Mutations at a nanobody interface with N-alpha-acetyltransferase 15

A phenylalanine on a target helix, surrounded by hydrophobic nanobody side chains, marked the centre of the site. The target was a bilaterian N-alpha-acetyltransferase 15 (NatA auxiliary subunit-like), possibly a single domain of it. All structures and outcomes described here were computed, and none was tested experimentally.

Target sequence: MPSSKPLPPKENALFKRILKCYEQKQYKNGLKFAKQILSNPKYTEHGETLAMKGLTLNCLGRKEEAYEYVRRGLRNDLKSHVCWHVYGLLQRSDKKYDEAIKCYRNALKWEKDNIQILRDLSLLQIQMRDLEGYRDTRYQLLMLRPTQRASWIGYAMSFHLLEEYKNALNILDTFLEQQVNIIFFYRFSN

Starting nanobody sequence: QVQLVESGGGLVQAGGSLRLSCAASERTSSFNIMGWFRQAPGKEREFVAAIFKVLDGTDYADSVKGRFTISRDNNKNTISLQMNSLKPEDTAVYYCAALRSITVGGRKYYEMHWGQGTQVTVSS

Folding the sequences together gives this model.
Amino acid sequence: MPSSKPLPPKENALFKRILKCYEQKQYKNGLKFAKQILSNPKYTEHGETLAMKGLTLNCLGRKEEAYEYVRRGLRNDLKSHVCWHVYGLLQRSDKKYDEAIKCYRNALKWEKDNIQILRDLSLLQIQMRDLEGYRDTRYQLLMLRPTQRASWIGYAMSFHLLEEYKNALNILDTFLEQQVNIIFFYRFSN
Amino acid sequence: QVQLVESGGGLVQAGGSLRLSCAASERTSSFNIMGWFRQAPGKEREFVAAIFKVLDGTDYADSVKGRFTISRDNNKNTISLQMNSLKPEDTAVYYCAALRSITVGGRKYYEMHWGQGTQVTVSS
Repeated sequence: MPSSKPLPPKENALFKRILKCYEQKQYKNGLKFAKQILSNPKYTEHGETLAMKGLTLNCLGRKEEAYEYVRRGLRNDLKSHVCWHVYGLLQRSDKKYDEAIKCYRNALKWEKDNIQILRDLSLLQIQMRDLEGYRDTRYQLLMLRPTQRASWIGYAMSFHLLEEYKNALNILDTFLEQQVNIIFFYRFSN
Repeated sequence: QVQLVESGGGLVQAGGSLRLSCAASERTSSFNIMGWFRQAPGKEREFVAAIFKVLDGTDYADSVKGRFTISRDNNKNTISLQMNSLKPEDTAVYYCAALRSITVGGRKYYEMHWGQGTQVTVSS
């Protein structure tokens, strides 16, 4: 049976609007764009659109409907990091943290280096007191974004939480040295 | 003496691609930062891209993000700049640059080394 197909340009643009509406907390507009995709018989079962509609409904407090859409989306696209991530976000909003972590790990199987999923995972690892998992996740985030201050601080914090204070200081010292080198390097632009 | 030698410049049509290379006379890992600057006629030299010794982190000028990719080959002692989707405003002399920090007696000193430049011309 066919898996979820990529959306053509028109519907893909609508899907990106759903993502943007979610990010901007414009939930009612997001539902409107989801409806435009799902009203087309060709895409009424598009897994990621169903999942994002469910996520948006959850933010509007319509939790039972949200789960129905997200589960339907996931059944239609079991290899979608979007569907798994969204399902995990619903589980997290219900304080089902173990289930949310399982969903995030499934999402990462299909998109290994997704920064937003890794950030969400790291927050739950702190909440669940999985400090060694937090360090491993923060290391991956640092490797993906090695120029961002937040990456270095997060990785240093992971060692601090493990009471490995020398390692935490070494990470911070390395970051500071890089920042000074950057300042001098760019100063020679003129 | 550190020497940096650029190659790969030339004339290309808008939308085309070029790959610049910079050969260093020393191991590229001896530099804290290597990168590319460019200077168009009548303008000040501007930053293009950098690659850091630490974790091979990279940084780009906003005007080239998504189009240019810097990389390092430690075995060949080179860095490269892959330039895609070139625009006439990318026309410039491109300079390889390398920064080294040296600690002597607890004090840090910074050295910047420059190549001679390679011309890149993008016709419309």

Residues were numbered sequentially along each chain, without an antibody numbering scheme. The central target residue, F185, met binder I33, F37, F47, A50, A97, L99 and M112, while CDR2 reached toward target L142, M143, P146 and W152. All mutations were in the binder, and each variant was compared with the parent sequence, the best design up to that point.

Together, F52M, D59M and Y110R were expected to raise affinity for the target. In CDR2, M52 kept the phenylalanine's contacts with target Q178 and I182 but not T147, and M59 exchanged a hydrogen bond to target Y186 for packing against I182 and Y186. In CDR3, R110 still lay along target V180 and F184 and added a hydrogen bond to N181, consistent with arginine's aliphatic stem and polar tip. Binder framework residues E44 and R45 also engaged target N190. The contributions could not be separated, and all three mutations entered the parent sequence.

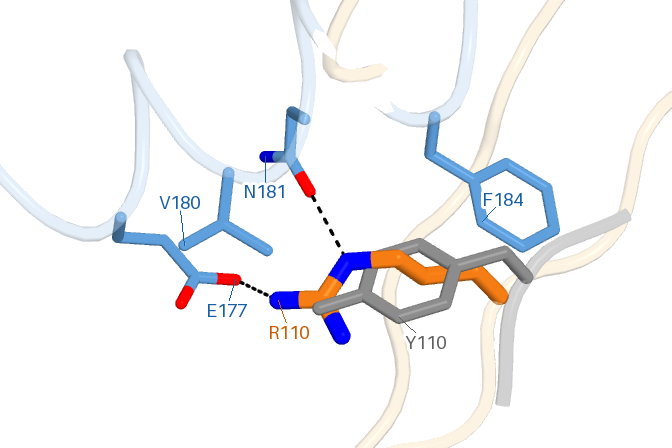
Y110R beside target E177, V180, N181 and F184, with the old side chain in gray, the new one in orange and target residues in blue. The close-ups each come from a single predicted structure, whose polar contacts are dashed; only those that persist from model to model count as bonds in the text.

The L55V/G57F variant was set against this parent, and its predicted binding was far inferior. The shorter V55 in CDR2 touched target M143 in place of L142, while F57 rested on P146 and T147, which glycine had only grazed. Binder M59 lost target Y186, suggesting that the added ring or the shortened side chain had disturbed the loop.

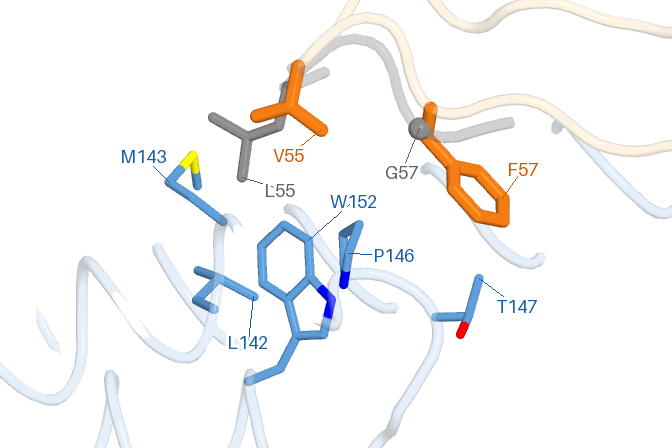
L55V and G57F with target L142, M143, P146, T147 and W152.

With A50S and M52R, the binder was predicted to bind much less readily. S50 still touched target F185, and R52 retained Q178 and I182 while adding T147 and a hydrogen bond to Q178. These contacts did not explain the decline, although placing a hydroxyl and a charge against nonpolar surface may have been costly.

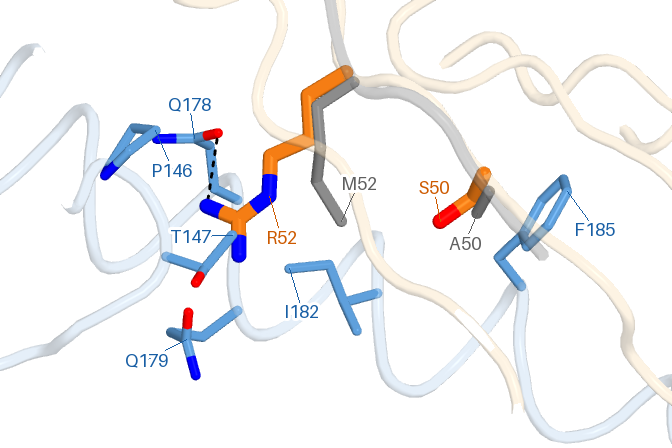
A50S and M52R with target T147, Q178, I182 and F185.

Binding was evaluated for V54N with L99E, which helped in the prediction. N54 in CDR2 stayed against target W152, left T174 and hydrogen-bonded to Q178. E99 in CDR3 kept the leucine's contacts with target N181, F184 and F185 and added a hydrogen bond to the F185 backbone. Binder E44 also gained a hydrogen bond to target N190. The new polar groups thus found partners while preserving most of the packing, a plausible source of the gain. Both mutations were carried into the parent sequence.

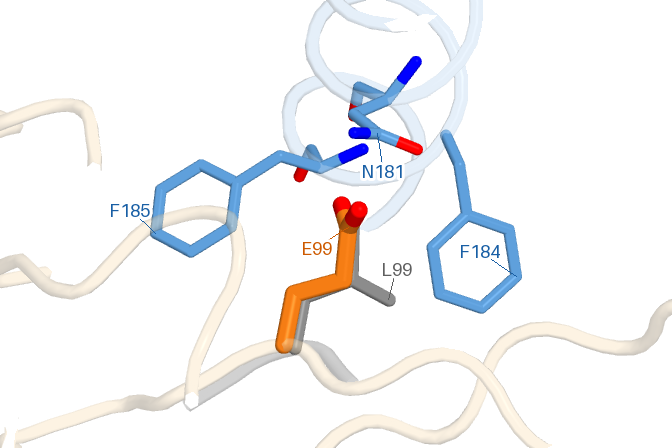
L99E with target N181, F184 and F185.

As a result of I33V and L55Y, predicted affinity was essentially neither gained nor lost. V33 in CDR1 touched target N181, I182 and F185, as isoleucine had. Y55 retained target L142, M143 and P146 and extended to Y139 and W152. Weakened CDR3 contacts, including loss of the E99 hydrogen bond, may have offset the broader packing. The parent sequence was retained.

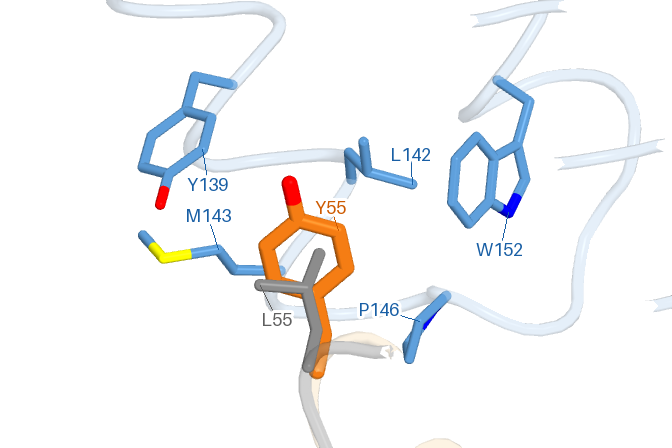
L55Y with target Y139, L142, M143, P146 and W152.

N32Y and K108L were expected to lower affinity sharply. Y32 in CDR1 added target E177 to the existing contact with N181, but L108 in CDR3 could not reproduce the lysine's salt bridge to E177 and made no lasting contact. A salt bridge from binder R110 to E177 also disappeared, as did the E44 and E99 hydrogen bonds. Nonpolar contact was probably a poor substitute for charge pairing at this glutamate.

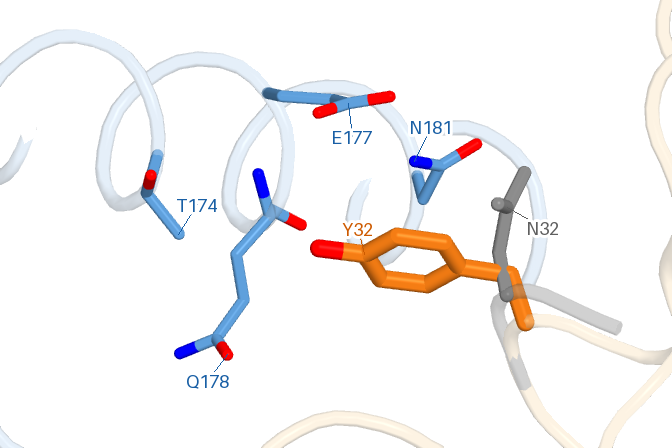
N32Y with target T174, E177, Q178 and N181.

The N54L/G57R/M59F variant was far inferior to the parent in computed binding. It could not be placed reliably on the target, so its contacts were unknown. Leucine could not form the N54 hydrogen bond to target Q178, arginine added bulk near P146 and T147, and a rigid ring replaced the flexible methionine beside I182 and Y186. Any of these could have contributed.

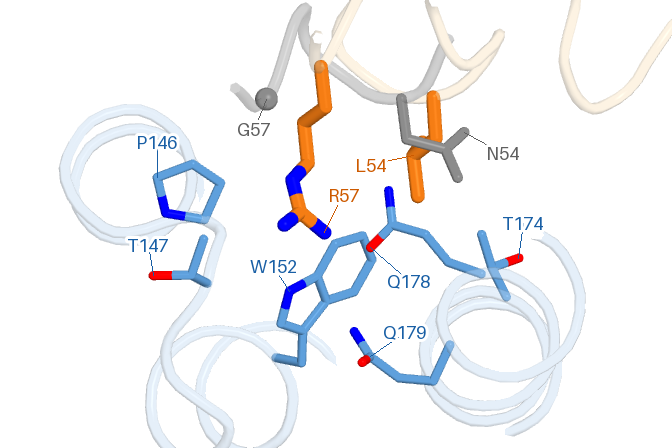
N54L and G57R with target P146, T147, W152, T174 and Q178.

Carrying L55V and G57N, the binder was predicted to engage the target far less readily, and no dependable binding mode emerged. Valine shortened the side chain facing target L142, M143 and P146, and asparagine replaced the glycine near T147. A smaller, polar partner mutation therefore did not rescue L55V.

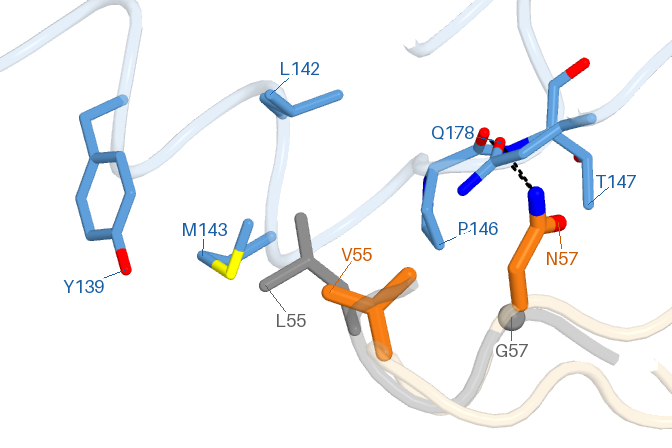
L55V and G57N with target L142, M143, P146 and T147.

When N32T, N54S and E99D were evaluated together, they greatly hurt modelled binding and left the binder's position uncertain. Threonine introduced a branch beside target N181. Serine and aspartate remained polar but were shorter than the residues they replaced, and may have failed to reach target Q178 and the F185 backbone, respectively.

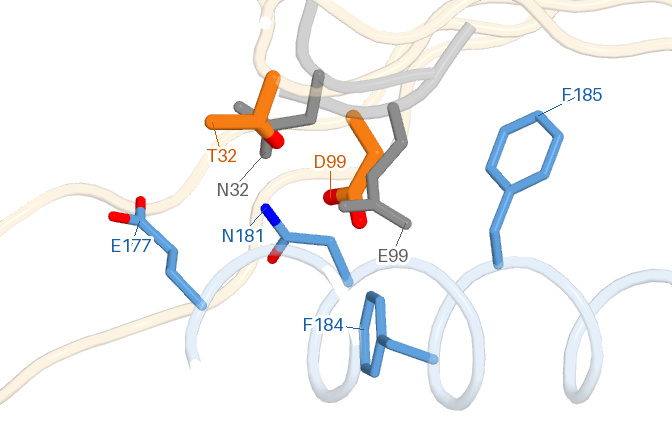
N32T and E99D with target E177, N181, F184 and F185.

With I33L, G35D and A97I, much of the predicted affinity was lost, and no reliable complex was obtained. In the parent, all three positions bordered target F185, although G35 in CDR1 only brushed it. Reshaping position 33, adding a charge at 35 and enlarging 97 in CDR3 could have crowded the space around the ring.

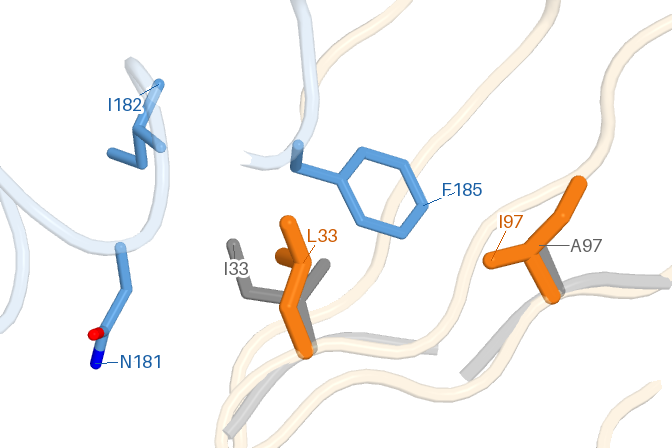
I33L and A97I, overlaid on the parent's pose, with target N181, I182 and F185.

N54D with L55V was expected to reduce affinity substantially. D54 lost target W152 and the hydrogen bond to Q178 and only grazed T174, possibly because a charged group without a hydrogen-bond donor suited this spot poorly. V55 exchanged target L142 for W152, and binder M59 again lost target Y186.

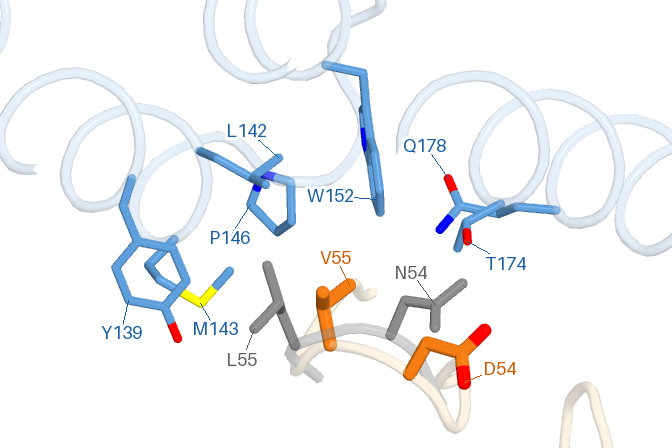
N54D and L55V with target L142, M143, P146, W152, T174 and Q178.

Against the parent, the N32L/L55P variant showed greatly inferior predicted binding. L32 made only marginal contact with target N181. Like valine, P55 touched target M143, P146 and W152 but not L142. Neighbouring binder N54 lost both W152 and its hydrogen bond to Q178, suggesting that proline had altered the loop.

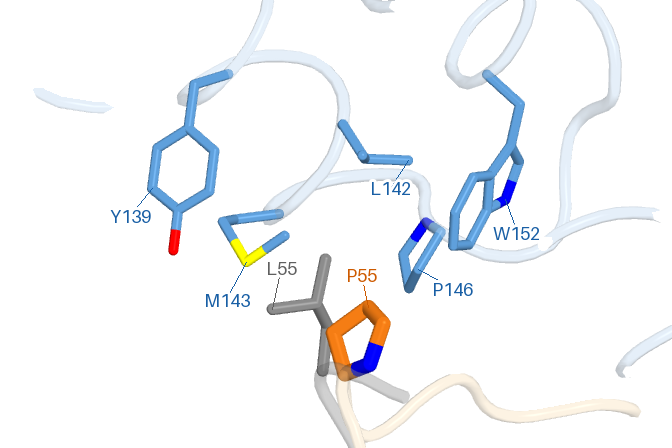
L55P with target L142, M143, P146 and W152.

Bearing N32Y and G35H, the binder was computed to bind far less readily, with no trustworthy arrangement on the target. Tyrosine replaced the small amide beside target N181, and histidine introduced a ring where glycine had left room near F185. Crowding was plausible, but no contacts were available to confirm it.

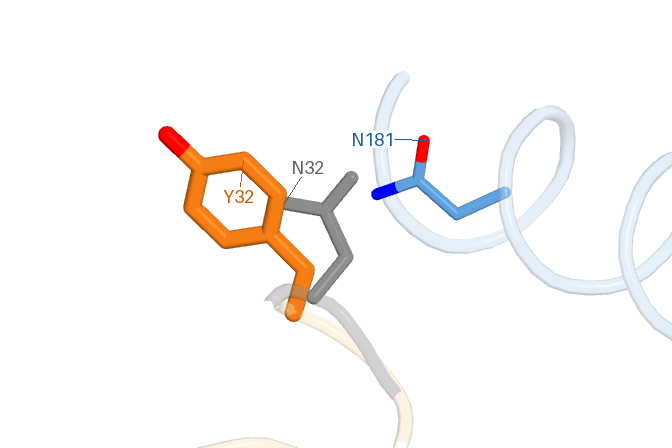
N32Y, overlaid on the parent's pose, with target N181.

The CDR3 combination S101G, K108N and E111R hurt predicted binding. G101 lost the serine's slight contact with target E177 and N181, and N108 lost the salt bridge to E177. R111 remained peripheral to target F184, so its charge apparently offered no substitute. Binder E99 also lost target N181 and its hydrogen bond to the F185 backbone.

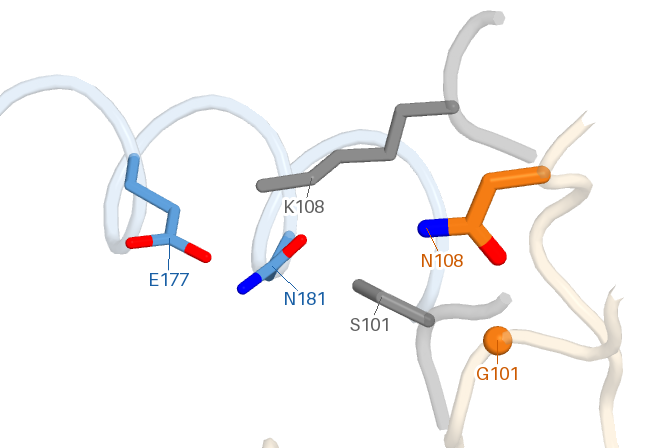
S101G and K108N with target E177 and N181.

Following I33L, G57L and K108M, predicted affinity fell steeply, and the binder's placement was unresolved. These mutations altered the branching against target N181, I182 and F185, added bulk near P146 and T147, and removed a charge opposite E177. Their individual effects could not be distinguished.

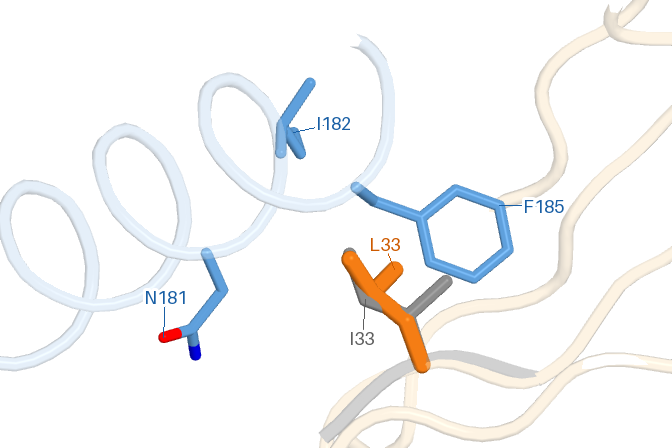
I33L, overlaid on the parent's pose, with target N181, I182 and F185.

The best design overall carried F52M, V54N, D59M, L99E and Y110R. It was predicted to bind far better than the starting nanobody, with moderate confidence in the modelled interface.

Final sequence: QVQLVESGGGLVQAGGSLRLSCAASERTSSFNIMGWFRQAPGKEREFVAAIMKNLDGTMYADSVKGRFTISRDNNKNTISLQMNSLKPEDTAVYYCAAERSITVGGRKYREMHWGQGTQVTVSS

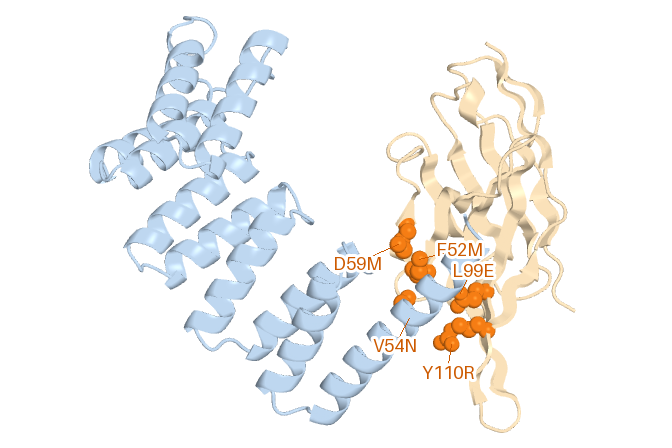
The final complex, with the target in pale blue, the binder in pale orange and side chains differing from the start as orange spheres.

The predictions favoured a hydrophobic enclosure for target F185 and F188, formed by binder I33, F37, F47, A50, A97, M112 and W114, with methionines at 52 and 59 against target I182. Position 55 appeared to need a nonpolar side chain long enough to reach target L142, such as leucine or tyrosine. Around this core, the preferred design placed binder N54 at target Q178, E99 at the F185 backbone, the cationic K108 and R110 at E177, and E44 and R45 at N190.

Because mutations were always combined, the substitutions to avoid were inferred from groups. Poorer predictions accompanied replacement of binder N32, G35, G57, N54 or K108, valine or proline at 55, and leucine at 33, where valine appeared tolerated. On more limited evidence, they also argued against serine at 50, arginine at 52, phenylalanine at 59, isoleucine at 97 and aspartate at 99.